User: Here is the target, an exosome protein from Hadesarchaea archaeon: MRPPLREVTVRVLVHATEDENKIMGALKNFLPSKIRVERVELEGHYGNPLVLLKARVRGKEVEEVLSFLLDRIENLASLFPKFERHLDKEGNLYLRLDKQEACGGRWVLKEGDEVIHLTLKGGGLKKRELLEFLRTKGGKWKGSGEDT
And the starting antibody Fv: VH: DVQLQESGPSLVKPSQTLSLTCSVTGDSVSYYNWSWIRKFPGNRLEYMGYVALNDKTYYNPSLKSRISITRDTSKNQYYLDLNSVTTEDTATYYCANYNLSYWGQGTLVTVSA VL: DIVLTQSPATLSVTPGNSVSLSCRASQSVRSSLHWYQQKSHESPRLLIKYGDLRASGIPSRFRGRGRGTRFRLSINSVETEDFGMYFCQQGRSFPYTFGGGTKLEIK

Predicted complex (target, then binder):
Amino acid sequence: MRPPLREVTVRVLVHATEDENKIMGALKNFLPSKIRVERVELEGHYGNPLVLLKARVRGKEVEEVLSFLLDRIENLASLFPKFERHLDKEGNLYLRLDKQEACGGRWVLKEGDEVIHLTLKGGGLKKRELLEFLRTKGGKWKGSGEDT
Amino acid sequence: DVQLQESGPSLVKPSQTLSLTCSVTGDSVSYYNWSWIRKFPGNRLEYMGYVALNDKTYYNPSLKSRISITRDTSKNQYYLDLNSVTTEDTATYYCANYNLSYWGQGTLVTVSA
Amino acid sequence: DIVLTQSPATLSVTPGNSVSLSCRASQSVRSSLHWYQQKSHESPRLLIKYGDLRASGIPSRFRGRGRGTRFRLSINSVETEDFGMYFCQQGRSFPYTFGGGTKLEIK
Repeated sequence: MRPPLREVTVRVLVHATEDENKIMGALKNFLPSKIRVERVELEGHYGNPLVLLKARVRGKEVEEVLSFLLDRIENLASLFPKFERHLDKEGNLYLRLDKQEACGGRWVLKEGDEVIHLTLKGGGLKKRELLEFLRTKGGKWKGSGEDT
Repeated sequence: DVQLQESGPSLVKPSQTLSLTCSVTGDSVSYYNWSWIRKFPGNRLEYMGYVALNDKTYYNPSLKSRISITRDTSKNQYYLDLNSVTTEDTATYYCANYNLSYWGQGTLVTVSA
Repeated sequence: DIVLTQSPATLSVTPGNSVSLSCRASQSVRSSLHWYQQKSHESPRLLIKYGDLRASGIPSRFRGRGRGTRFRLSINSVETEDFGMYFCQQGRSFPYTFGGGTKLEIK
């Protein structure tokens, strides 16, 4: 049985002093090849140039992204204490991945603004069910086939 | 669509360095982590290593100090250098992205005196 | 290193019949087990990602299952184009490793 998760959105700001190609590449390393990354040119609070990279994953590709994240995030358990802090009123889960570690092929949750923002939009899981999904790394929803 | 093509010598003498080039078309070499895979006679596959976006390298311990993987974004290429080869390095060499969803066609390299 | 053991080494099958290939890991790879097909004189072709997700363009007769240490690839109603080598590969722990392969051949 697979959990009903309907969408993953990805957002990352690229500052003028950063290497946009490396950050784009970090996104392409976990996004399925069919997912298009949108590039939006912005101006920051102080007039500085910024680029917003964003993507939206729906349908079949959601499971692929989730499989990657559950497998590769090194410190996923850091979410479990006070888990509700990472949810909005609608039960959407917000993850923040270290932007620079992602350029090095590492997937590490981090607080702060120098991050890739992920929003996991659920199809109806309650907070406890979503936590259980993360704690089992999807095992309950992928069935008990680990030894079968 | 991303396409990969290996190039380099088909014959290398023992103790020499095997050097291969992978040419990337259809996307930027700067967007992926890039790997080299080899297939020995007898159908055994070996993941040799990869170079990450920040130029960190990850090498199979079996190859240790003999292997170097580098890239050149201006040429849209990345490279394999394997030092001090022996006849046991005879294999078909493939370039691929690190998660192996894009593969080159492969190039047979024979190590022989 | 995580050792992947594929069985059987060879499967002989009449087209139209179904087969199942096994891959066992020496320790858990969670869902990071991928399947490849390699026909004579071709590059490996990704069939299944993460245990059970078909890659783009892969026919539905190919199905993967498993998690942890035990994985299977099923081919329902084998077609003549399916003969060749099949490899599993783990992407959980570096160095990434391949199974020894299963040869699917015509009976």
Where does it sit?

Advisor: VH covers the target's helical stretch from N21 to N29, plus C103 and G104. VL meets the helix from E63 to D71 and a loop bearing K137 and K142. Numbering is sequential along each chain. All structures and binding outcomes here are computed, not measured.

User: Claim: VH S30T and the starting design, our baseline, are predicted to bind about equally. True or false?

Advisor: True. Either residue at this CDR-H1 position only grazes target N21 and G25, although VH A52 gains contact with G104. The baseline stays.

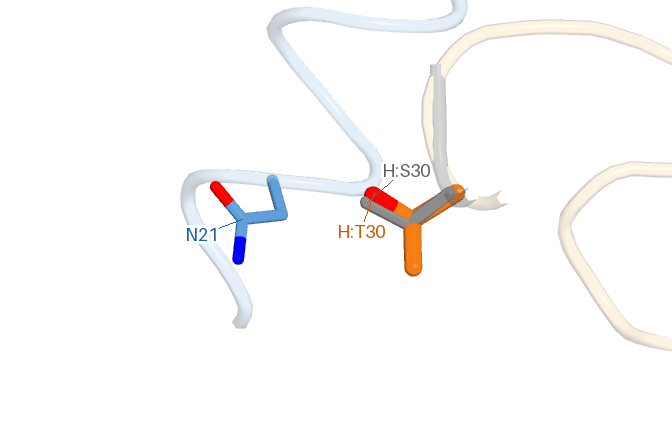
VH S30T near target N21, with the old side chain gray, the new one orange and target residues blue. Only one of the repeated predictions is pictured each time, with dashes for its possible hydrogen bonds; a bond that most other predictions lack is treated as absent in the text.

User: Does VH N33I leave predicted binding unchanged?

Advisor: No, it goes up. In CDR-H1, asparagine only brushes target N29 and G105, whereas isoleucine rests against N29 and makes a backbone hydrogen bond to it. VH Y31 and L53 also gain backbone hydrogen bonds, suggesting that the branched side chain helps seat nearby loops. This becomes the baseline.

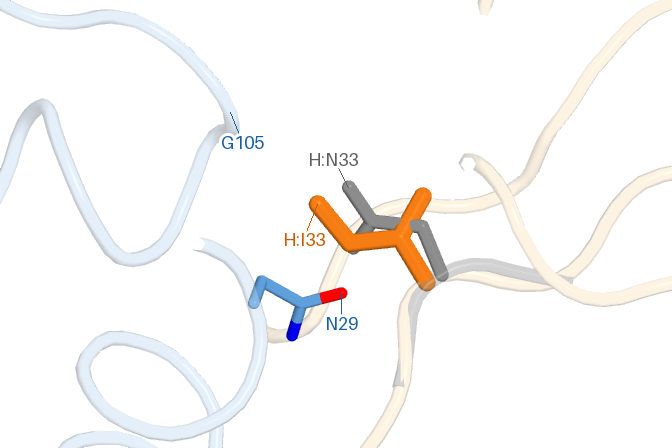
VH N33I with target N29 and G105.

User: Does VH A52Y weaken or strengthen the modeled association?

Advisor: It weakens it. Alanine in CDR-H2 touches target G104. Tyrosine spans C103 to G105 and hydrogen-bonds to the G105 backbone, but VH L53 and N54 lose their backbone bonds to C103, and VH Y31 its bond to N29. The bulk probably displaces its neighbors, so alanine stays.

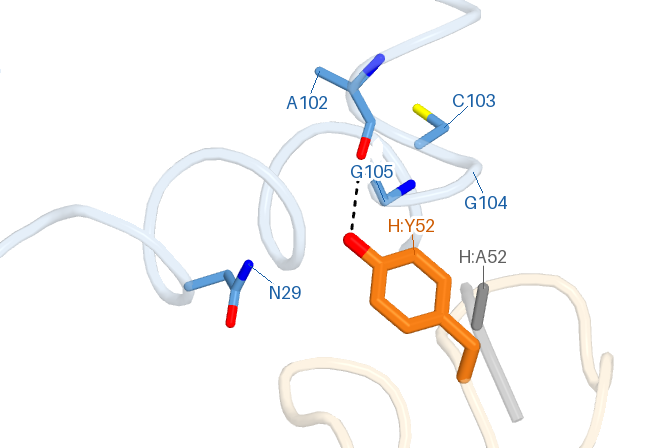
VH A52Y with target C103, G104 and G105.

User: Does VH N54F do anything to predicted binding?

Advisor: Yes, it weakens it greatly, leaving no reliable placement for the antibody. Asparagine lies against target C103, hydrogen-bonded backbone to backbone. Phenylalanine may not suit the shape of this CDR-H2 turn, and it is dropped.

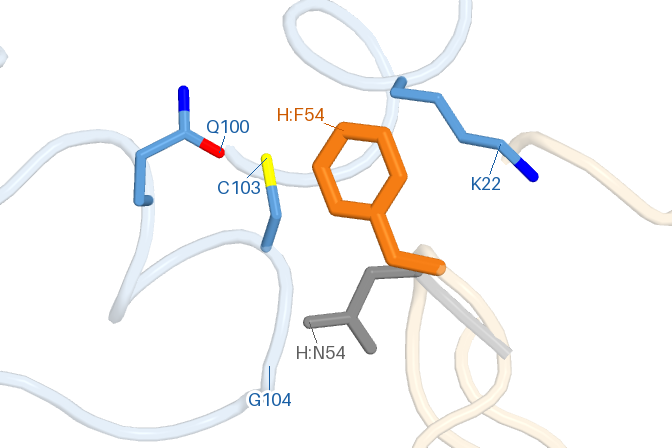
VH N54F near target C103 and G104.

User: Claim: VL R30N matches the baseline in predicted binding. True or false?

Advisor: False; it is predicted to bind better. The CDR-L1 arginine presses against target K137, positive against positive. Asparagine only skims K137 and D71, so relief from repulsion is the likely benefit. The mutation joins the baseline.

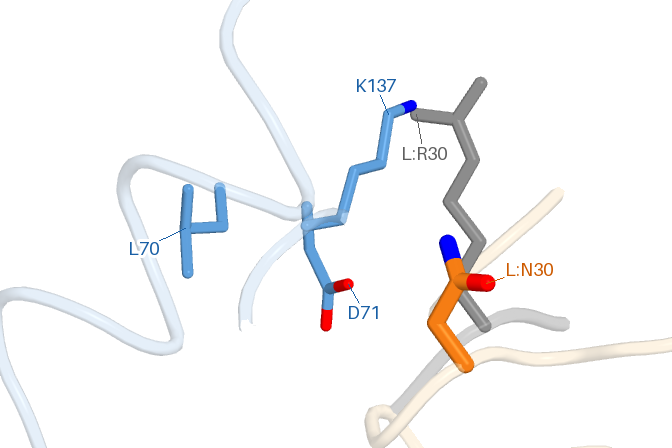
VL R30N with target D71 and K137.

User: Is predicted binding unchanged by VL Y50D?

Advisor: No, it falls sharply, and the docking becomes uncertain. This CDR-L2 tyrosine lies against target S67 and F68 and makes a backbone hydrogen bond to K142. Aspartate removes the ring and puts negative charge near E64 and D71, either of which could hurt. Tyrosine stays.

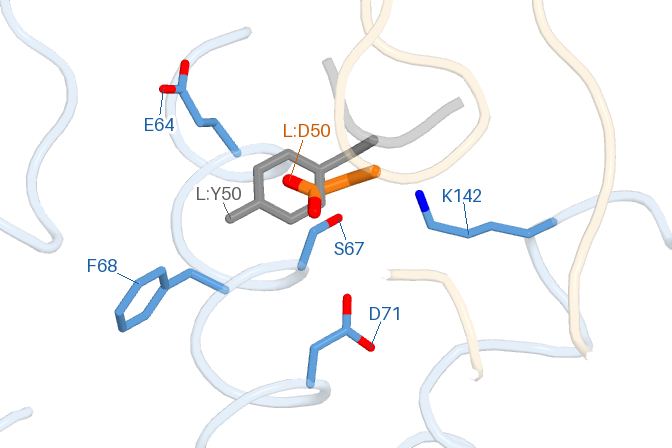
VL Y50D near target E64, S67, F68, D71 and K142.

User: Does VH Y98F weaken or strengthen the modeled association?

Advisor: Neither. The CDR-H3 tyrosine leans on target R72 and hydrogen-bonds to it. Phenylalanine keeps only the ring contact, so the hydroxyl seems dispensable. The baseline stands.

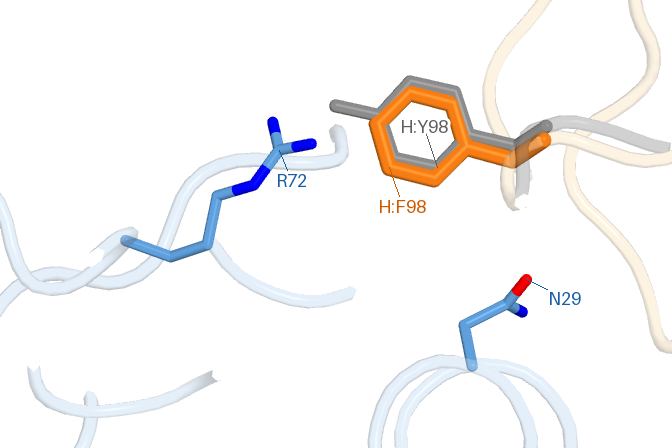
VH Y98F with target N29 and R72.

User: Does VL S31N affect predicted binding at all?

Advisor: Not really. The CDR-L1 serine lightly touches target S67, D71 and K142, while asparagine hydrogen-bonds to S67. That bond may merely replace one with water. Serine is retained.

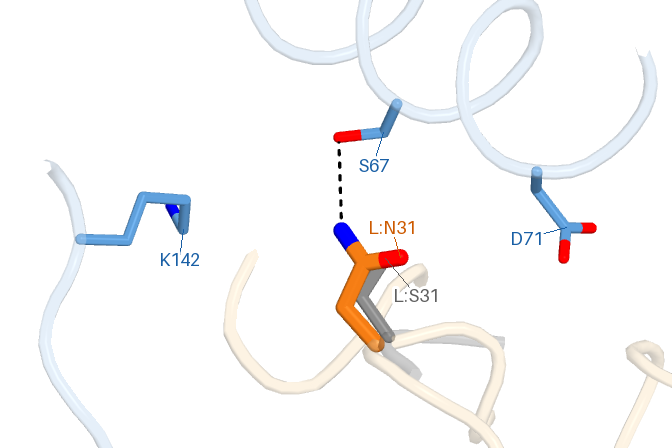
VL S31N with target S67, D71 and K142.

User: Claim: VH L53E and the baseline are predicted to bind about equally. True or false?

Advisor: False; the variant is predicted to bind far worse, with no dependable pose. Leucine in CDR-H2 nestles against target G25, A26 and C103, its backbone bonded to C103. Burying a charge on that largely nonpolar patch is probably costly. Leucine stays.

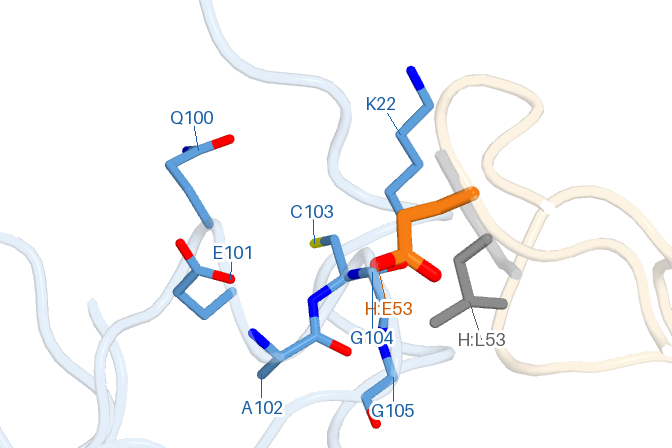
VH L53E, overlaid on the baseline pose, near target K22, C103 and G104.

User: Does VH L53I leave predicted binding unchanged?

Advisor: No, it goes down. Isoleucine keeps leucine's contacts and the backbone bond, and also reaches target K22, so the contacts don't explain the loss. Its branching nearer the backbone may fit less well. Leucine stays again.

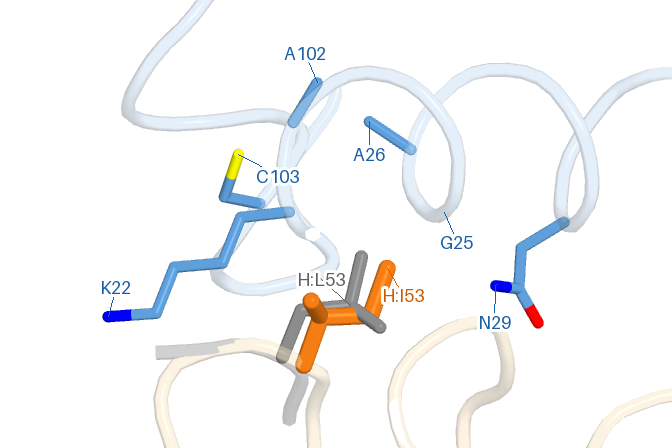
VH L53I with target K22, G25, A26 and C103.

User: Does VH A52L weaken or strengthen the modeled association?

Advisor: It weakens it. Leucine touches target G104 as alanine does, but VH L53 and N54 lose their backbone bonds to C103, just as with tyrosine. The position appears to need a small residue, and alanine remains.

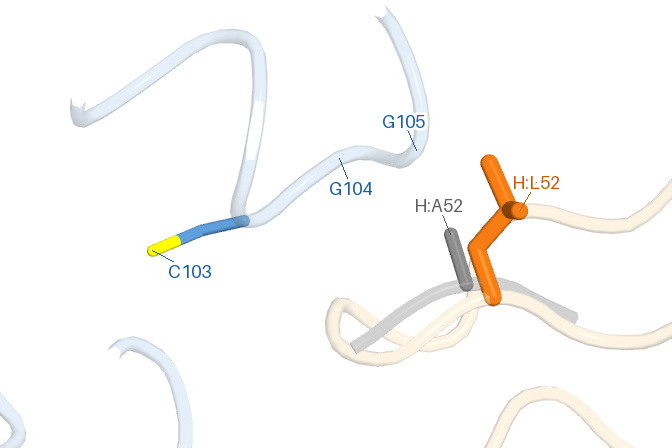
VH A52L with target C103, G104 and G105.

User: Does VL S32D do anything to predicted binding?

Advisor: Yes, it strengthens it. Serine in CDR-L1 hydrogen-bonds to target D71. Aspartate makes a backbone bond to D71 and a salt bridge with R72, which loses its hydrogen bond to VH Y98. VL N30 and S31 also gain bonds to D71. This network apparently outweighs placing two acids close together, and the variant becomes the baseline.

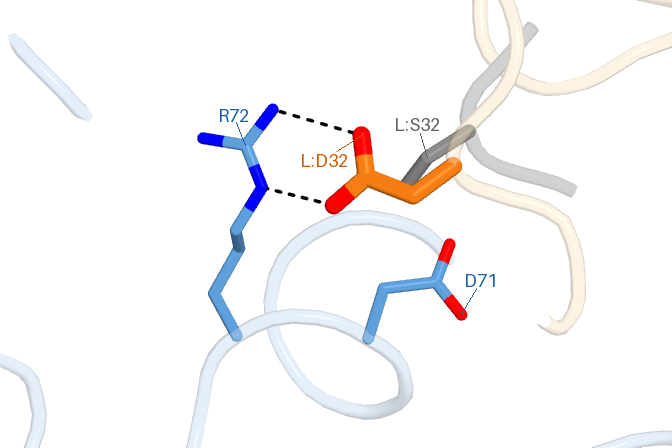
VL S32D with target D71 and R72.

User: Claim: VL L53H matches the baseline in predicted binding. True or false?

Advisor: True. The CDR-L2 leucine rests on target E63 and E64, and histidine on E64 alone. Hydrogen bonds come and go elsewhere, with no evident net benefit. The baseline holds.

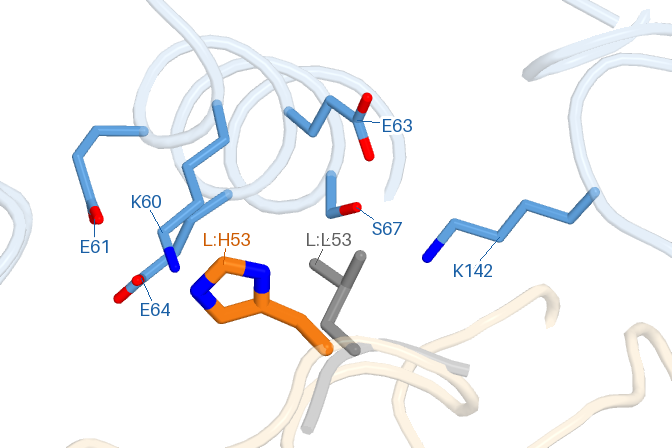
VL L53H near target E63 and E64.

User: Is predicted binding unchanged by VH Y102H?

Advisor: No, it drops steeply, and the antibody adopts a different pose. The CDR-H3 tyrosine only grazes target S33, and histidine makes no consistent contact. So little contact cannot explain the drop; perhaps tyrosine supports the antibody's own structure. It stays.

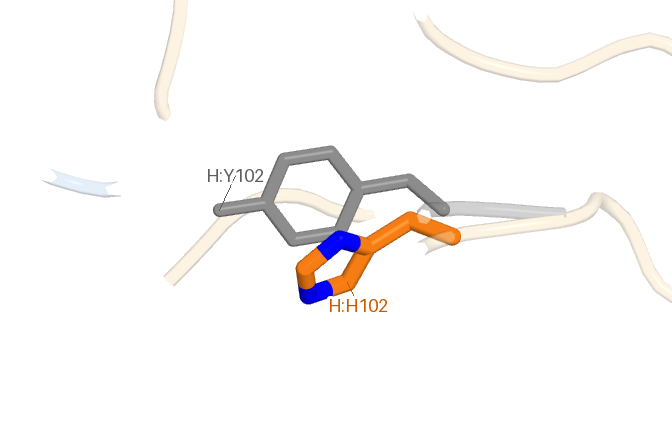
VH Y102H, with the baseline antibody overlaid on the variant's pose and no target residue near enough to draw.

User: Does VH Y31L weaken or strengthen the modeled association?

Advisor: It strengthens it. The CDR-H1 tyrosine covers target N21, M24, G25 and K28, with a backbone bond to N29. Leucine keeps N21, M24 and K28, and VH S30 gains a hydrogen bond to N21. Yet the N29 bonds from VH positions 31 and 33 disappear, as does the salt bridge from VH D27 to K28. The contacts give no clear reason for the gain, though leucine may fit the helix better. It joins the baseline.

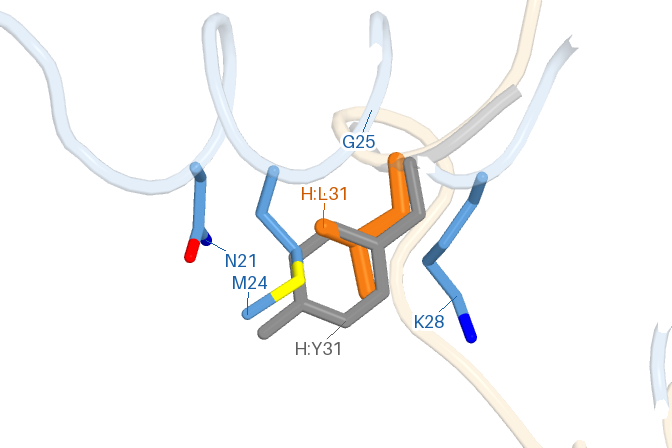
VH Y31L with target N21, M24, G25 and K28.

User: Does the reversion VL D32S affect predicted binding at all?

Advisor: Yes, it weakens it. Serine still hydrogen-bonds to target D71, but the R72 salt bridge goes, along with the bonds from VL S31 to D71. VH Y98 regains its bond to R72 and VL R92 bridges to D71, apparently without compensating. Aspartate stays.

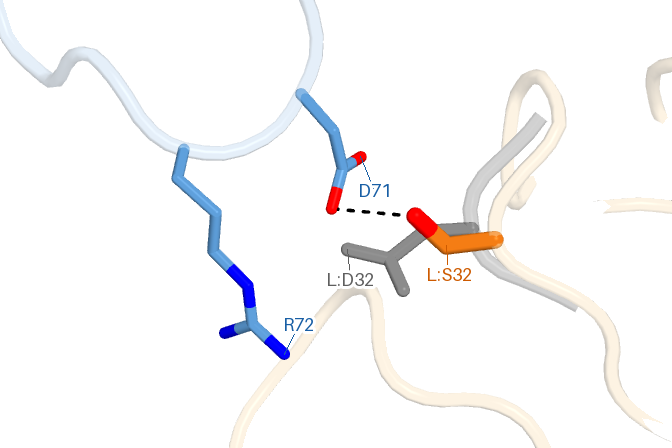
VL D32S with target D71 and R72.

User: Which design is best overall, and what does this target want?

Advisor: The best carries VH Y31L and N33I with VL R30N and S32D. It has a confidently modeled interface and is predicted to bind far better than the start.
Its sequence is: VH: DVQLQESGPSLVKPSQTLSLTCSVTGDSVSLYIWSWIRKFPGNRLEYMGYVALNDKTYYNPSLKSRISITRDTSKNQYYLDLNSVTTEDTATYYCANYNLSYWGQGTLVTVSA VL: DIVLTQSPATLSVTPGNSVSLSCRASQSVNSDLHWYQQKSHESPRLLIKYGDLRASGIPSRFRGRGRGTRFRLSINSVETEDFGMYFCQQGRSFPYTFGGGTKLEIK

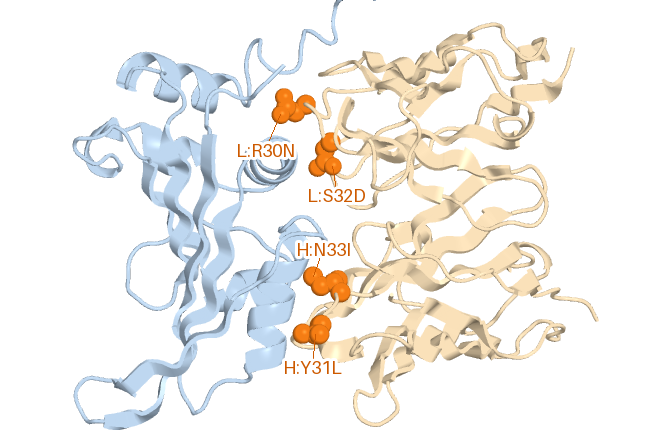
The final complex, with the target pale blue, the antibody pale orange and side chains that differ from the start as orange spheres.

In VH, the predictions favor nonpolar side chains along the target's N21 to N29 stretch: leucine at 31, isoleucine at 33 and leucine at 53. A small alanine at 52 and asparagine at 54 go with intact backbone bonds to target C103.

In VL, they favor neutral asparagine at 30 beside target K137, aspartate at 32 to pair with R72, and tyrosine at 50 against S67 and F68. VL K49 and D52 form salt bridges with E64 and K142, though neither is varied here. VH 30 and 98 and VL 31 and 53 tolerate the substitutions tried.

The predictions disfavor bulk at VH 52, phenylalanine at VH 54, glutamate or isoleucine at VH 53, aspartate at VL 50 and arginine facing K137. They also favor keeping VH Y102, however little of the target it touches.